The target was a DUF2789 domain-containing protein from Pseudomonadota.

Target sequence: MYTDSFDLRALFDQLGLESSAAAIECFCAQNKLPDGLPLHKAAFWSEHQSRFLREEIACDAAWAPVVDELNALLRGSPEDTDACRI

Starting nanobody binder, numbered sequentially along the chain: EVQLVESGGGVVQPGGSLRLSCAASGFTLRYATLYWYRQAAGIERELIARIYPGAPPEYVDSVKGRFTISRDNSENTMYLQMNSLRAEDTGLYYCAKLSYDRDRGPVLIWGQGTLVTVSS

A model of the two together, with the target as the first chain:
């Protein structure tokens, strides 16, 4: 095993997204996922991101805790945050 | 409040170019999914381009290679560069933002549109 970093930063990097803690917070505050909709079906993913989540991430048990964390962040209460208006 | 204001429309000859702007307020454009739509007289609005956070833009076939969507996060503004314009590109051009309504789920928030006329 030569790479073993499985966290939100690594997942956002793989999705092509800014992956600082602040960027992750702002993305998840601004983009929400309805209950009952699978993560990969969210309207804010590109087709490539959606396929990656479905085909690469969903099938990999090493990513499961990170996927659970992301689901919790995206399914929280919608909020506007002024911290994201830089 | 979320607002989108389109500008840059006008009258242009076939083969000409225009650049449309979509100025955004009330949200950070960098983290948003955004769209360009157009509507010709007597036809339903059609999606022509979209841009997701962290992904390259996507275009419908009829504009691919002629139109380029981009964003300037420091100005909180999205652009549509339209080249090699044709008569069939005439219409009202709208930008839209993907948003979330607690009761309805995903919804689009629209600008008021900017008119593009391509006439010979």
């Amino acid at each position: 095993m030569y790479t073993d970093s499985f966290d939100l930063r690594a997942l956002f990097d793989q999705l092509g997204l800014e992956s600082s803690a602040a960027a992750i917070e702002c993305f998840c505050a601004q983009n929400k996922l309805p209950d009952g909709l699978p993560l990969h079906k969210a309207a804010f993913w590109s087709e490539h991101q959606s396929r990656f989540l479905r085909e690469e991430i969903a099938c990999d048990a090493a990513w499961a805790p990170v996927v659970d964390e992301l689901n919790a962040l995206l399914r929280g209460s919608p909020e506007d945050t002024d911290a994201c208006r830089i | 409040e979320v607002q989108l204001v389109e500008s840059g429309g006008g009258v242009v000859q076939p083969g000409g170019s225009l650049r449309l702007s979509c100025a955004a307020s009330g949200f950070t454009l960098r983290y948003a999914t955004l769209y360009w739509y157009r509507q010709a007289a007597g036809i339903e609005r059609e999606l022509i381009a979209r841009i997701y956070p962290g992904a390259p833009p996507e275009y419908v076939d009829s504009v691919k290679g002629r139109f380029t969507i981009s964003r300037d996060n420091s100005e909180n503004t999205m652009y549509l560069q339209m080249n090699s314009l044709r008569a069939e590109d005439t219409g009202l051009y709208y930008c839209a933002k993907l948003s979330y309504d607690r009761d309805r789920g995903p919804v689009l928030i629209w600008g008021q549109g900017t008119l593009v006329t391509v006439s010979s």

All structures and changes in binding were predicted computationally, and none was measured experimentally.

## Design 1: Asp103Tyr

The starting binder served as the first reference, meaning the best design so far. Its Asp103, in CDR3, made no consistent target contact. With Asp103Tyr, predicted binding held steady. The tyrosine also found no partner, which probably explained the result, and the reference was kept.

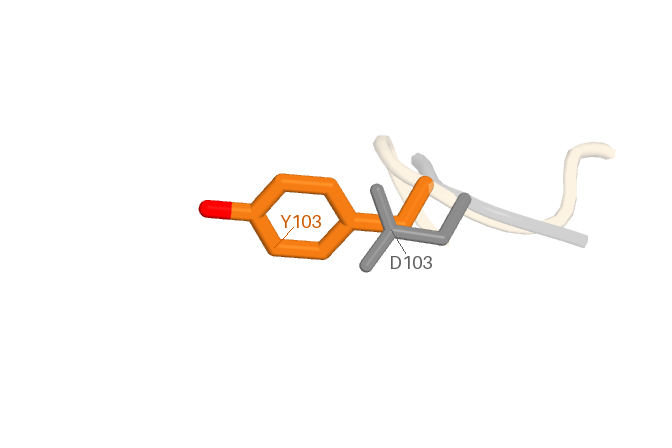
Asp103Tyr, with the old side chain gray and the new one orange; target residues, blue in the close-ups, are too distant to appear here. In every panel, a dashed line is a polar contact in that particular model; the discussion ignores those that don't recur across predictions.

## Design 2: Glu58Tyr

Binder Glu58, in CDR2, likewise had no stable partner on the target. Carrying Glu58Tyr, the nanobody was predicted to be a weaker binder than the reference. It could not be placed reliably on the target, so the contacts did not explain the loss.

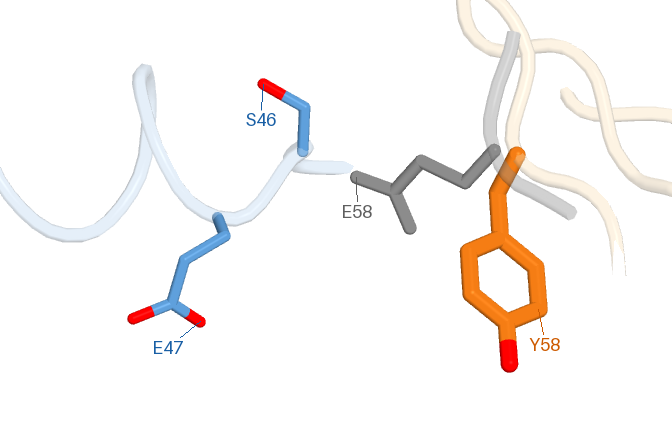
Glu58Tyr beside target Ser46 and Glu47.

## Design 3: Thr33Asp

Thr33Asp modified a CDR1 residue that grazed target Phe44, and computed affinity fell. No dependable pose emerged. A carboxylate is costly to strip of water and may have been poorly suited to a site beside an aromatic ring.

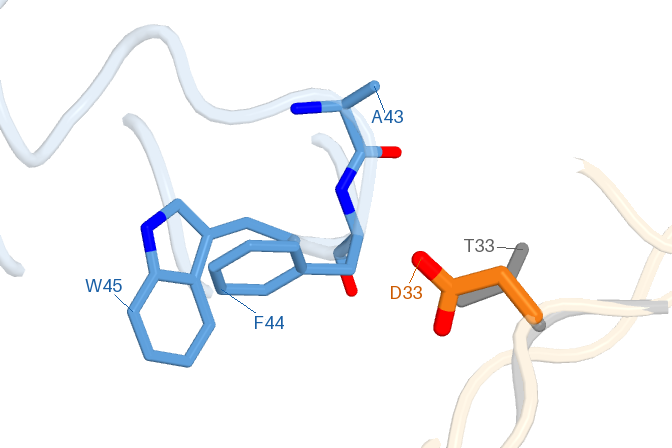
Thr33Asp laid onto the reference pose, with target Ala43, Phe44 and Trp45.

## Design 4: Tyr52Ser

Binder Tyr52, in CDR2, lay against target Phe44, Trp45 and Ser46. Introduced into the reference, Tyr52Ser tightened predicted binding. The serine touched target Ser46 and hydrogen-bonded to the Phe44 backbone. Binder Thr33 also settled against Phe44 and bonded to its backbone, while binder Arg50 bonded to the backbone of target Ala43. Removing the bulky ring probably let these polar groups reach the target's main chain. This design became the reference.

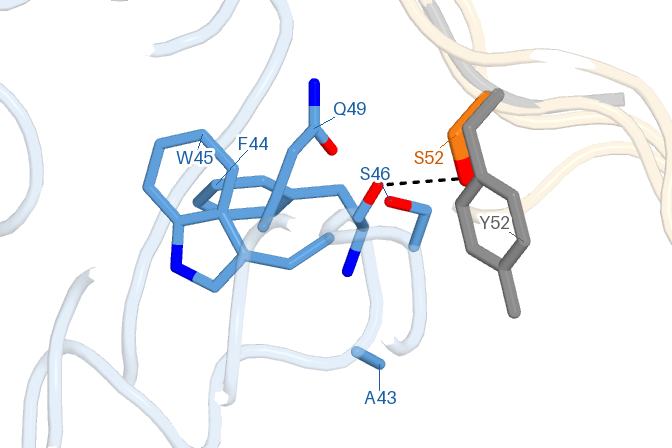
Tyr52Ser with target Ala43 through Ser46 and Gln49.

## Design 5: Arg104Gly

Binder Arg104, in CDR3, had no persistent target contact. With Arg104Gly, modelled binding weakened. The binder adopted a different pose, in which Gly104 formed a main-chain hydrogen bond with the backbone of target Gly36. The flexibility of glycine may have unsettled the loop conformation that supported the earlier pose.

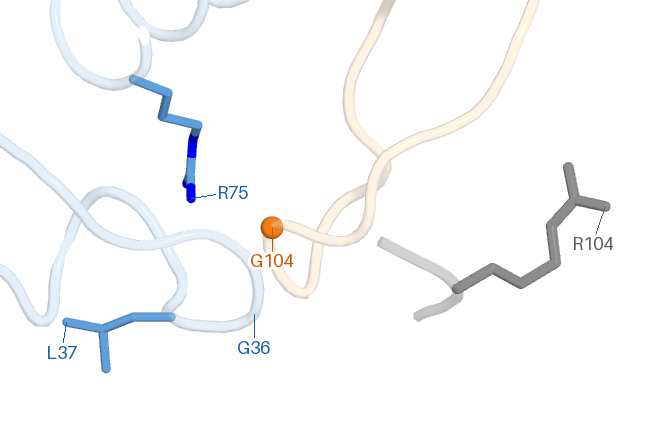
Arg104Gly with the previous binder laid onto the new pose, near target Gly36, Leu37 and Arg75.

## Design 6: Thr28Leu

Binder Thr28, in CDR1, hydrogen-bonded through its backbone to target Gln30. Carrying Thr28Leu, the binder was expected to bind more strongly than the reference. Leucine kept that bond and rested against target Cys84 and Ile86, suggesting that a longer nonpolar side chain better covered this hydrophobic patch at the target's C-terminus. Thr28Leu was carried forward with Tyr52Ser.

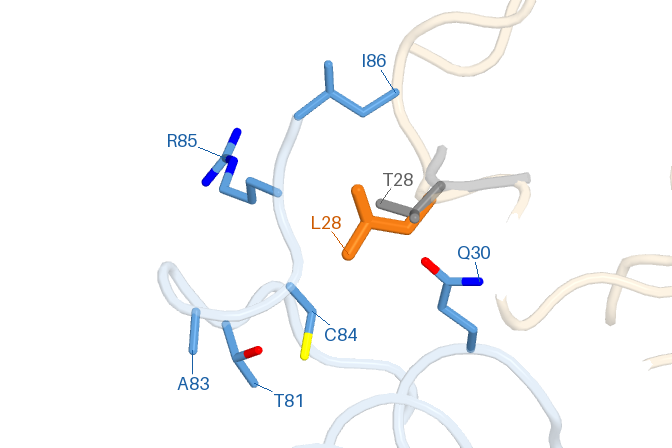
Thr28Leu among target Gln30, Cys84, Arg85 and Ile86.

## Design 7: Arg104Gly with Leu28 present

The updated reference was modified through Arg104Gly, again removing an arginine with no lasting target contact, and predicted affinity fell sharply. No reliable pose was obtained. The losses in both backgrounds suggested an indirect role for Arg104, perhaps in shaping CDR3.

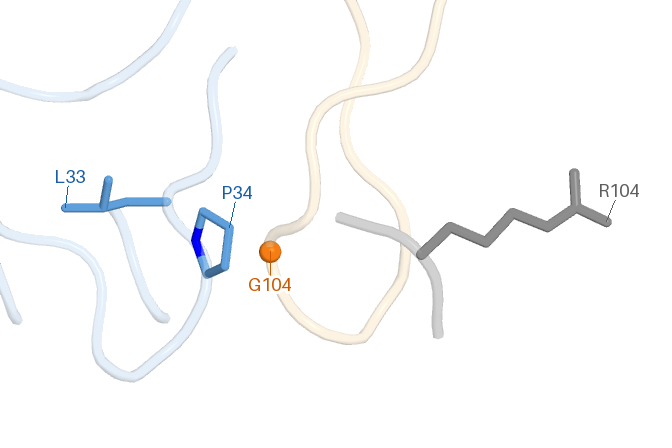
Arg104Gly laid onto the reference pose, near target Leu33 and Pro34.

## Design 8: Phe27Tyr

Binder Phe27, in CDR1, only brushed target Gln30. Built into the reference, Phe27Tyr preserved predicted binding. The tyrosine lay against target Gln30 and Cys84, and binder Leu28 and Ser52 gained hydrogen bonds to the target backbone. However, binder Tyr31 lost contact with target Phe27, as did binder Pro106 with target Ala43. Gains and losses may have cancelled, and the substitution was not retained.

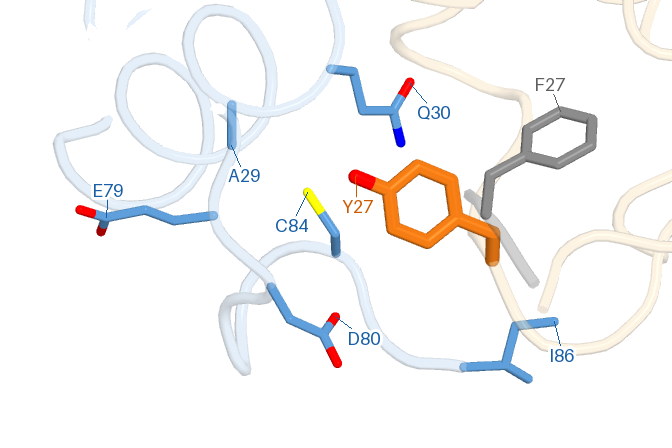
Phe27Tyr with target Gln30, Cys84 and nearby residues.

## Design 9: Leu28Ile + Ser52Ile

Binder Leu28 contacted target Gln30, Cys84 and Ile86, while binder Ser52 touched target Phe44 through Ser46 only lightly in this reference. With Leu28Ile + Ser52Ile, computed binding weakened greatly. Ile28 no longer reached Ile86. Ile52 sat against Trp45 and Ser46, but binder Thr33 and Arg50 lost their bonds to the target backbone. Renewed crowding at position 52 was plausible, although the two substitutions' effects were not separated.

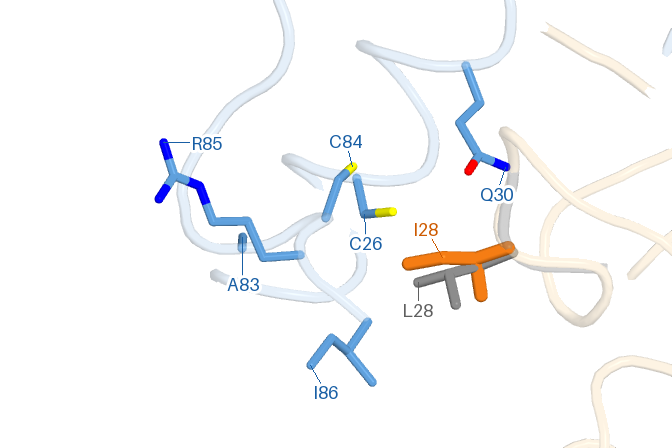
Leu28Ile with target Gln30, Cys84 and Ile86.

## Design 10: Gly54Tyr

Binder Gly54, in CDR2, skimmed target Leu15, Gly16, Leu17 and Gln49. Carrying Gly54Tyr, the nanobody was predicted to be a far weaker binder than the reference. Its placement was uncertain. The site may have lacked room for a ring, or the loop may have needed backbone angles that favor glycine.

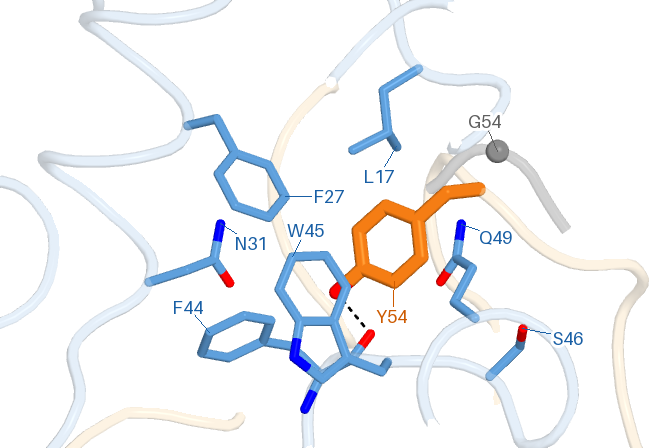
Gly54Tyr among target Leu17, Phe27, Phe44 and Gln49.

## Design 11: Tyr100Ala

Tyr100Ala truncated a CDR3 side chain that rested on target Lys32 and Pro34, and modelled affinity dropped steeply. No well-defined complex resulted. Aromatic rings fit well against proline and the aliphatic stem of lysine, so the substitution probably removed an important anchor.

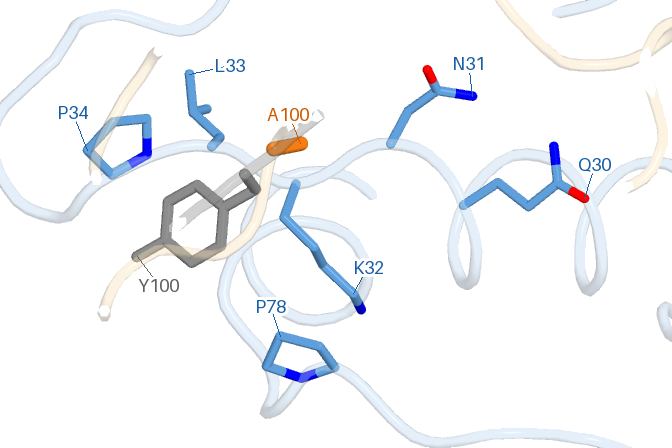
Tyr100Ala laid onto the reference pose, with target Lys32, Pro34 and Pro78.

## Design 12: Gly54Asp + Tyr100Phe

Binder Gly54 bordered target Leu15 through Leu17 and Gln49, and binder Tyr100 contacted target Lys32 and Pro34. Engineered into the reference, Gly54Asp + Tyr100Phe greatly loosened predicted binding, leaving no trustworthy pose. Because phenylalanine keeps the ring and Gly54Tyr had also fared badly, losing the glycine was a plausible cause, but a role for the tyrosine hydroxyl could not be excluded.

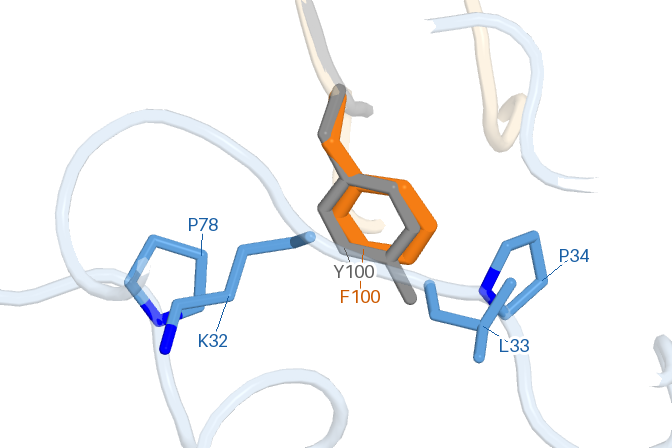
Tyr100Phe laid onto the reference pose, with target Lys32, Leu33, Pro34 and Pro78.

## Design 13: Tyr31Phe + Ser52Gln

Binder Tyr31, in CDR1, lay against target Ala23, Cys26 and Phe27, hydrogen-bonding to Glu18 and, through its backbone, to Asn31. Binder Ser52 grazed target Phe44 through Ser46. With Tyr31Phe + Ser52Gln, predicted binding weakened.

Phe31 kept the same neighbors but could not hydrogen-bond to Glu18. Gln52 bonded to the backbone of target Phe44 and Trp45, while binder Thr33 and Arg50 lost their bonds to that stretch. Either the missing hydroxyl or the extra bulk could have been responsible.

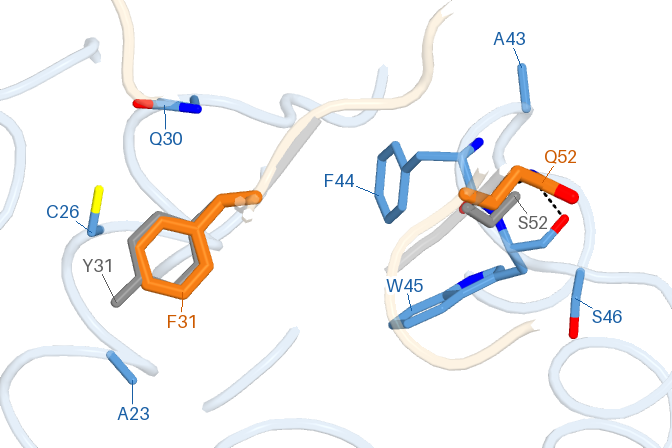
Tyr31Phe + Ser52Gln with target Ala23, Cys26 and Ala43 through Ser46.

## Design 14: Pro53Val + Asp103Tyr

Binder Pro53, in CDR2, touched target Phe27 and bonded through its backbone to target Gln49, whereas binder Asp103 had no regular partner. Carrying Pro53Val + Asp103Tyr, the binder was expected to bind more strongly than the reference. Valine kept both contacts and added target Leu17, although binder Thr33 lost its bond to target Phe44. Tyr103 remained unengaged and had been neutral alone in the starting binder, so the gain probably came from valine's wider hydrophobic contact. Both substitutions were carried forward.

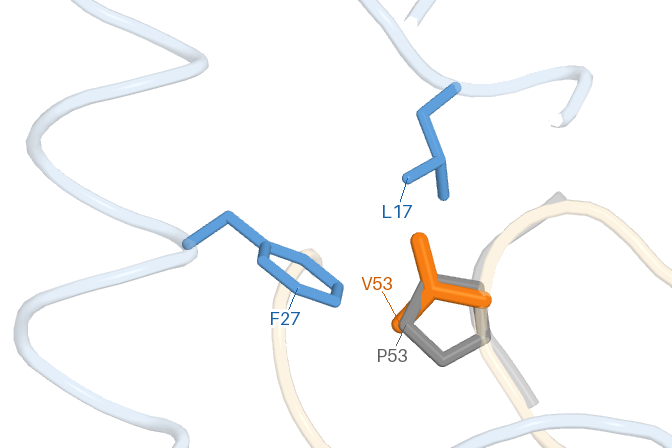
Pro53Val beside target Leu17 and Phe27.

## Design 15: Leu98Gln

Leu98Gln modified a CDR3 residue that leaned on target Ala43 and Phe44, and computed affinity rose. Glutamine instead lay along target Asn31 and Lys32, hydrogen-bonding to the Lys32 backbone. Binder Thr33 gained bonds to target Asn31 and Phe44, and binder Tyr35 to target Ala43. This polar network apparently outweighed the loss of bonds from binder Leu28 and Tyr31 to target Gln30 and Glu18, respectively. The design became the reference.

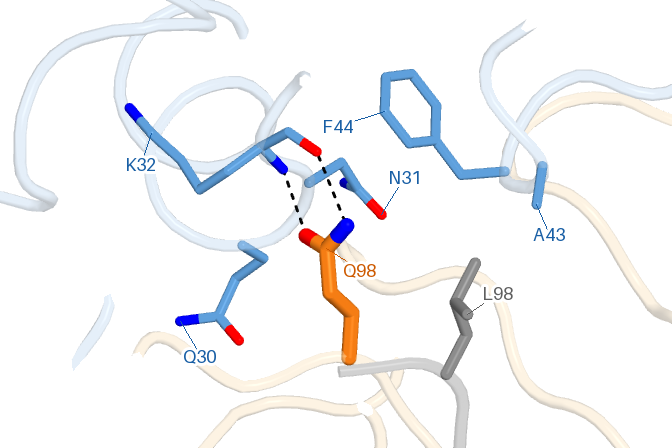
Leu98Gln with target Asn31, Lys32, Ala43 and Phe44.

## Design 16: Thr33Val

Binder Thr33 now touched target Phe44, bonded to that residue's backbone, and used its own backbone to bond to target Asn31. Introduced into the reference, Thr33Val loosened modelled binding. Valine still touched Phe44 but made neither bond, and binder Tyr35 and Ser52 lost their bonds to the target backbone. Since valine resembles threonine in shape, the hydroxyl was probably what mattered.

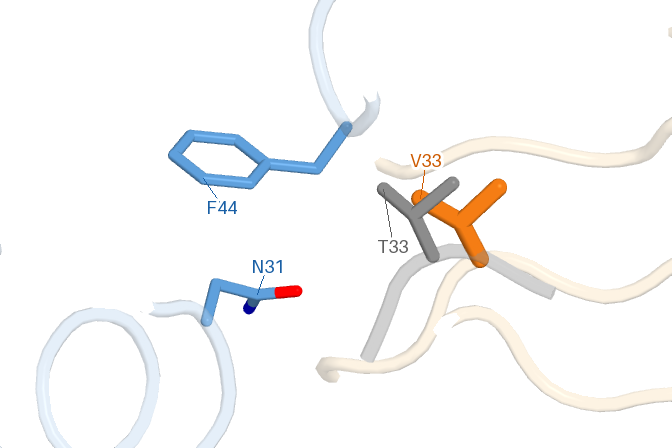
Thr33Val beside target Asn31 and Phe44.

## Design 17: Ser52Tyr

Binder Ser52 rested on target Ser46 and hydrogen-bonded to the backbone of Phe44 and Ser46. With the reversion Ser52Tyr, predicted binding weakened. The ring again covered target Phe44 through Ser46 without those bonds. Binder Tyr35 and Arg50 also lost bonds to target Ala43 and Trp45, respectively, supporting the inference that bulk here obstructed neighboring polar contacts.

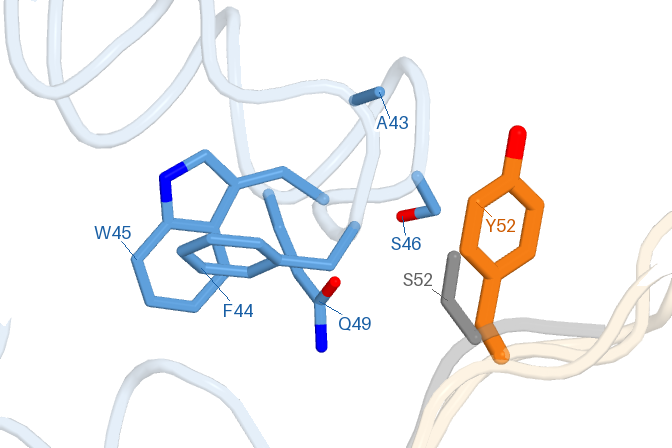
Ser52Tyr with target Ala43 through Ser46 and Gln49.

## Design 18: Lys97Leu

Binder Lys97, in CDR3, hydrogen-bonded to target Gln30. Carrying Lys97Leu, the nanobody was predicted to bind far more weakly than the reference. Leucine found no stable target partner, and binder Thr33, Tyr35 and Ser52 lost hydrogen bonds, although Leu28 and Tyr31 regained theirs. The lysine may therefore have helped align the wider interface.

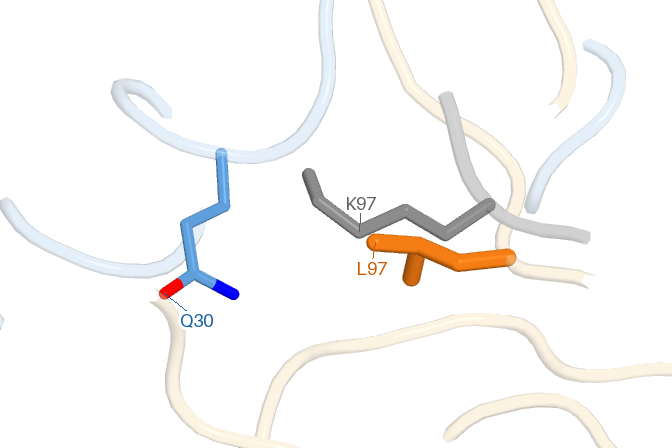
Lys97Leu beside target Gln30.

## Design 19: Thr33Pro

Thr33Pro replaced the binder threonine that linked target Asn31 and Phe44, and computed affinity fell sharply. Proline still touched Phe44 but, lacking both a hydroxyl and a backbone NH, formed neither hydrogen bond. Binder Ser52 also lost its hold on target Phe44 and Ser46. The missing donors, perhaps together with a stiffer loop, probably disrupted this network.

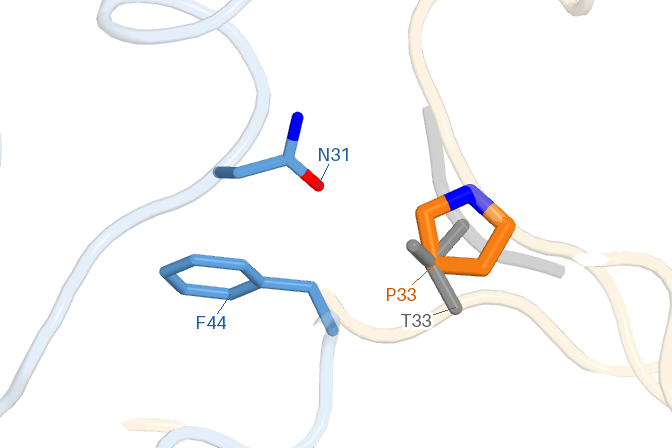
Thr33Pro beside target Asn31 and Phe44.

## Final design and target preferences

Design 15 was the best overall, with far stronger predicted binding than the starting binder and a confidently modelled interface. It carried Thr28Leu + Tyr52Ser + Pro53Val + Leu98Gln + Asp103Tyr.

Final sequence: EVQLVESGGGVVQPGGSLRLSCAASGFLLRYATLYWYRQAAGIERELIARISVGAPPEYVDSVKGRFTISRDNSENTMYLQMNSLRAEDTGLYYCAKQSYDRYRGPVLIWGQGTLVTVSS

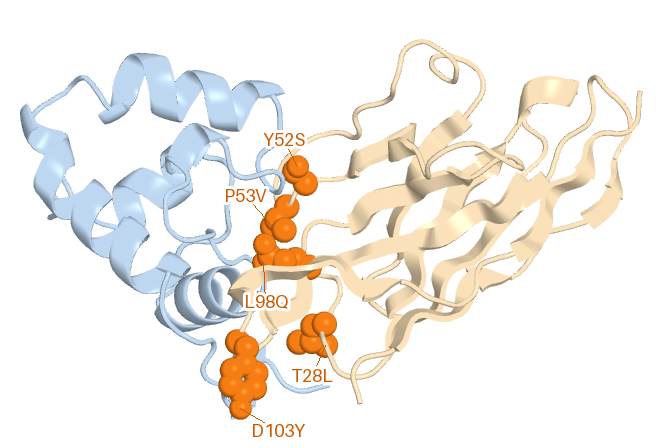
The final complex, with the target pale blue, the binder pale orange and the side chains that differ from the start as orange spheres.

The predictions favored a binder that offered hydrogen bonds to the target's backbone from Ala43 to Ser46, using threonine at position 33 and a small serine at 52, supported by Tyr35 and Arg50. They also favored polar side chains in CDR3, with Lys97 reaching target Gln30 and Gln98 reaching the backbone of target Lys32.

Around this polar center, the preferred contacts were largely nonpolar: leucine at 28 against target Cys84 and Ile86, probably valine at 53 against target Leu17 and Phe27, and tyrosine at 100 against target Lys32, Ser77 and Pro78. Binder Tyr31 covered target Ala23 and Cys26, and binder Arg30 formed a salt bridge with target Glu18, although neither was tested alone.

The predictions argued against bulk at binder position 52, aspartate, valine or proline at 33, tyrosine at 58, leucine at 97, alanine at 100 and glycine at 104. They also favored leaving Gly54 unchanged.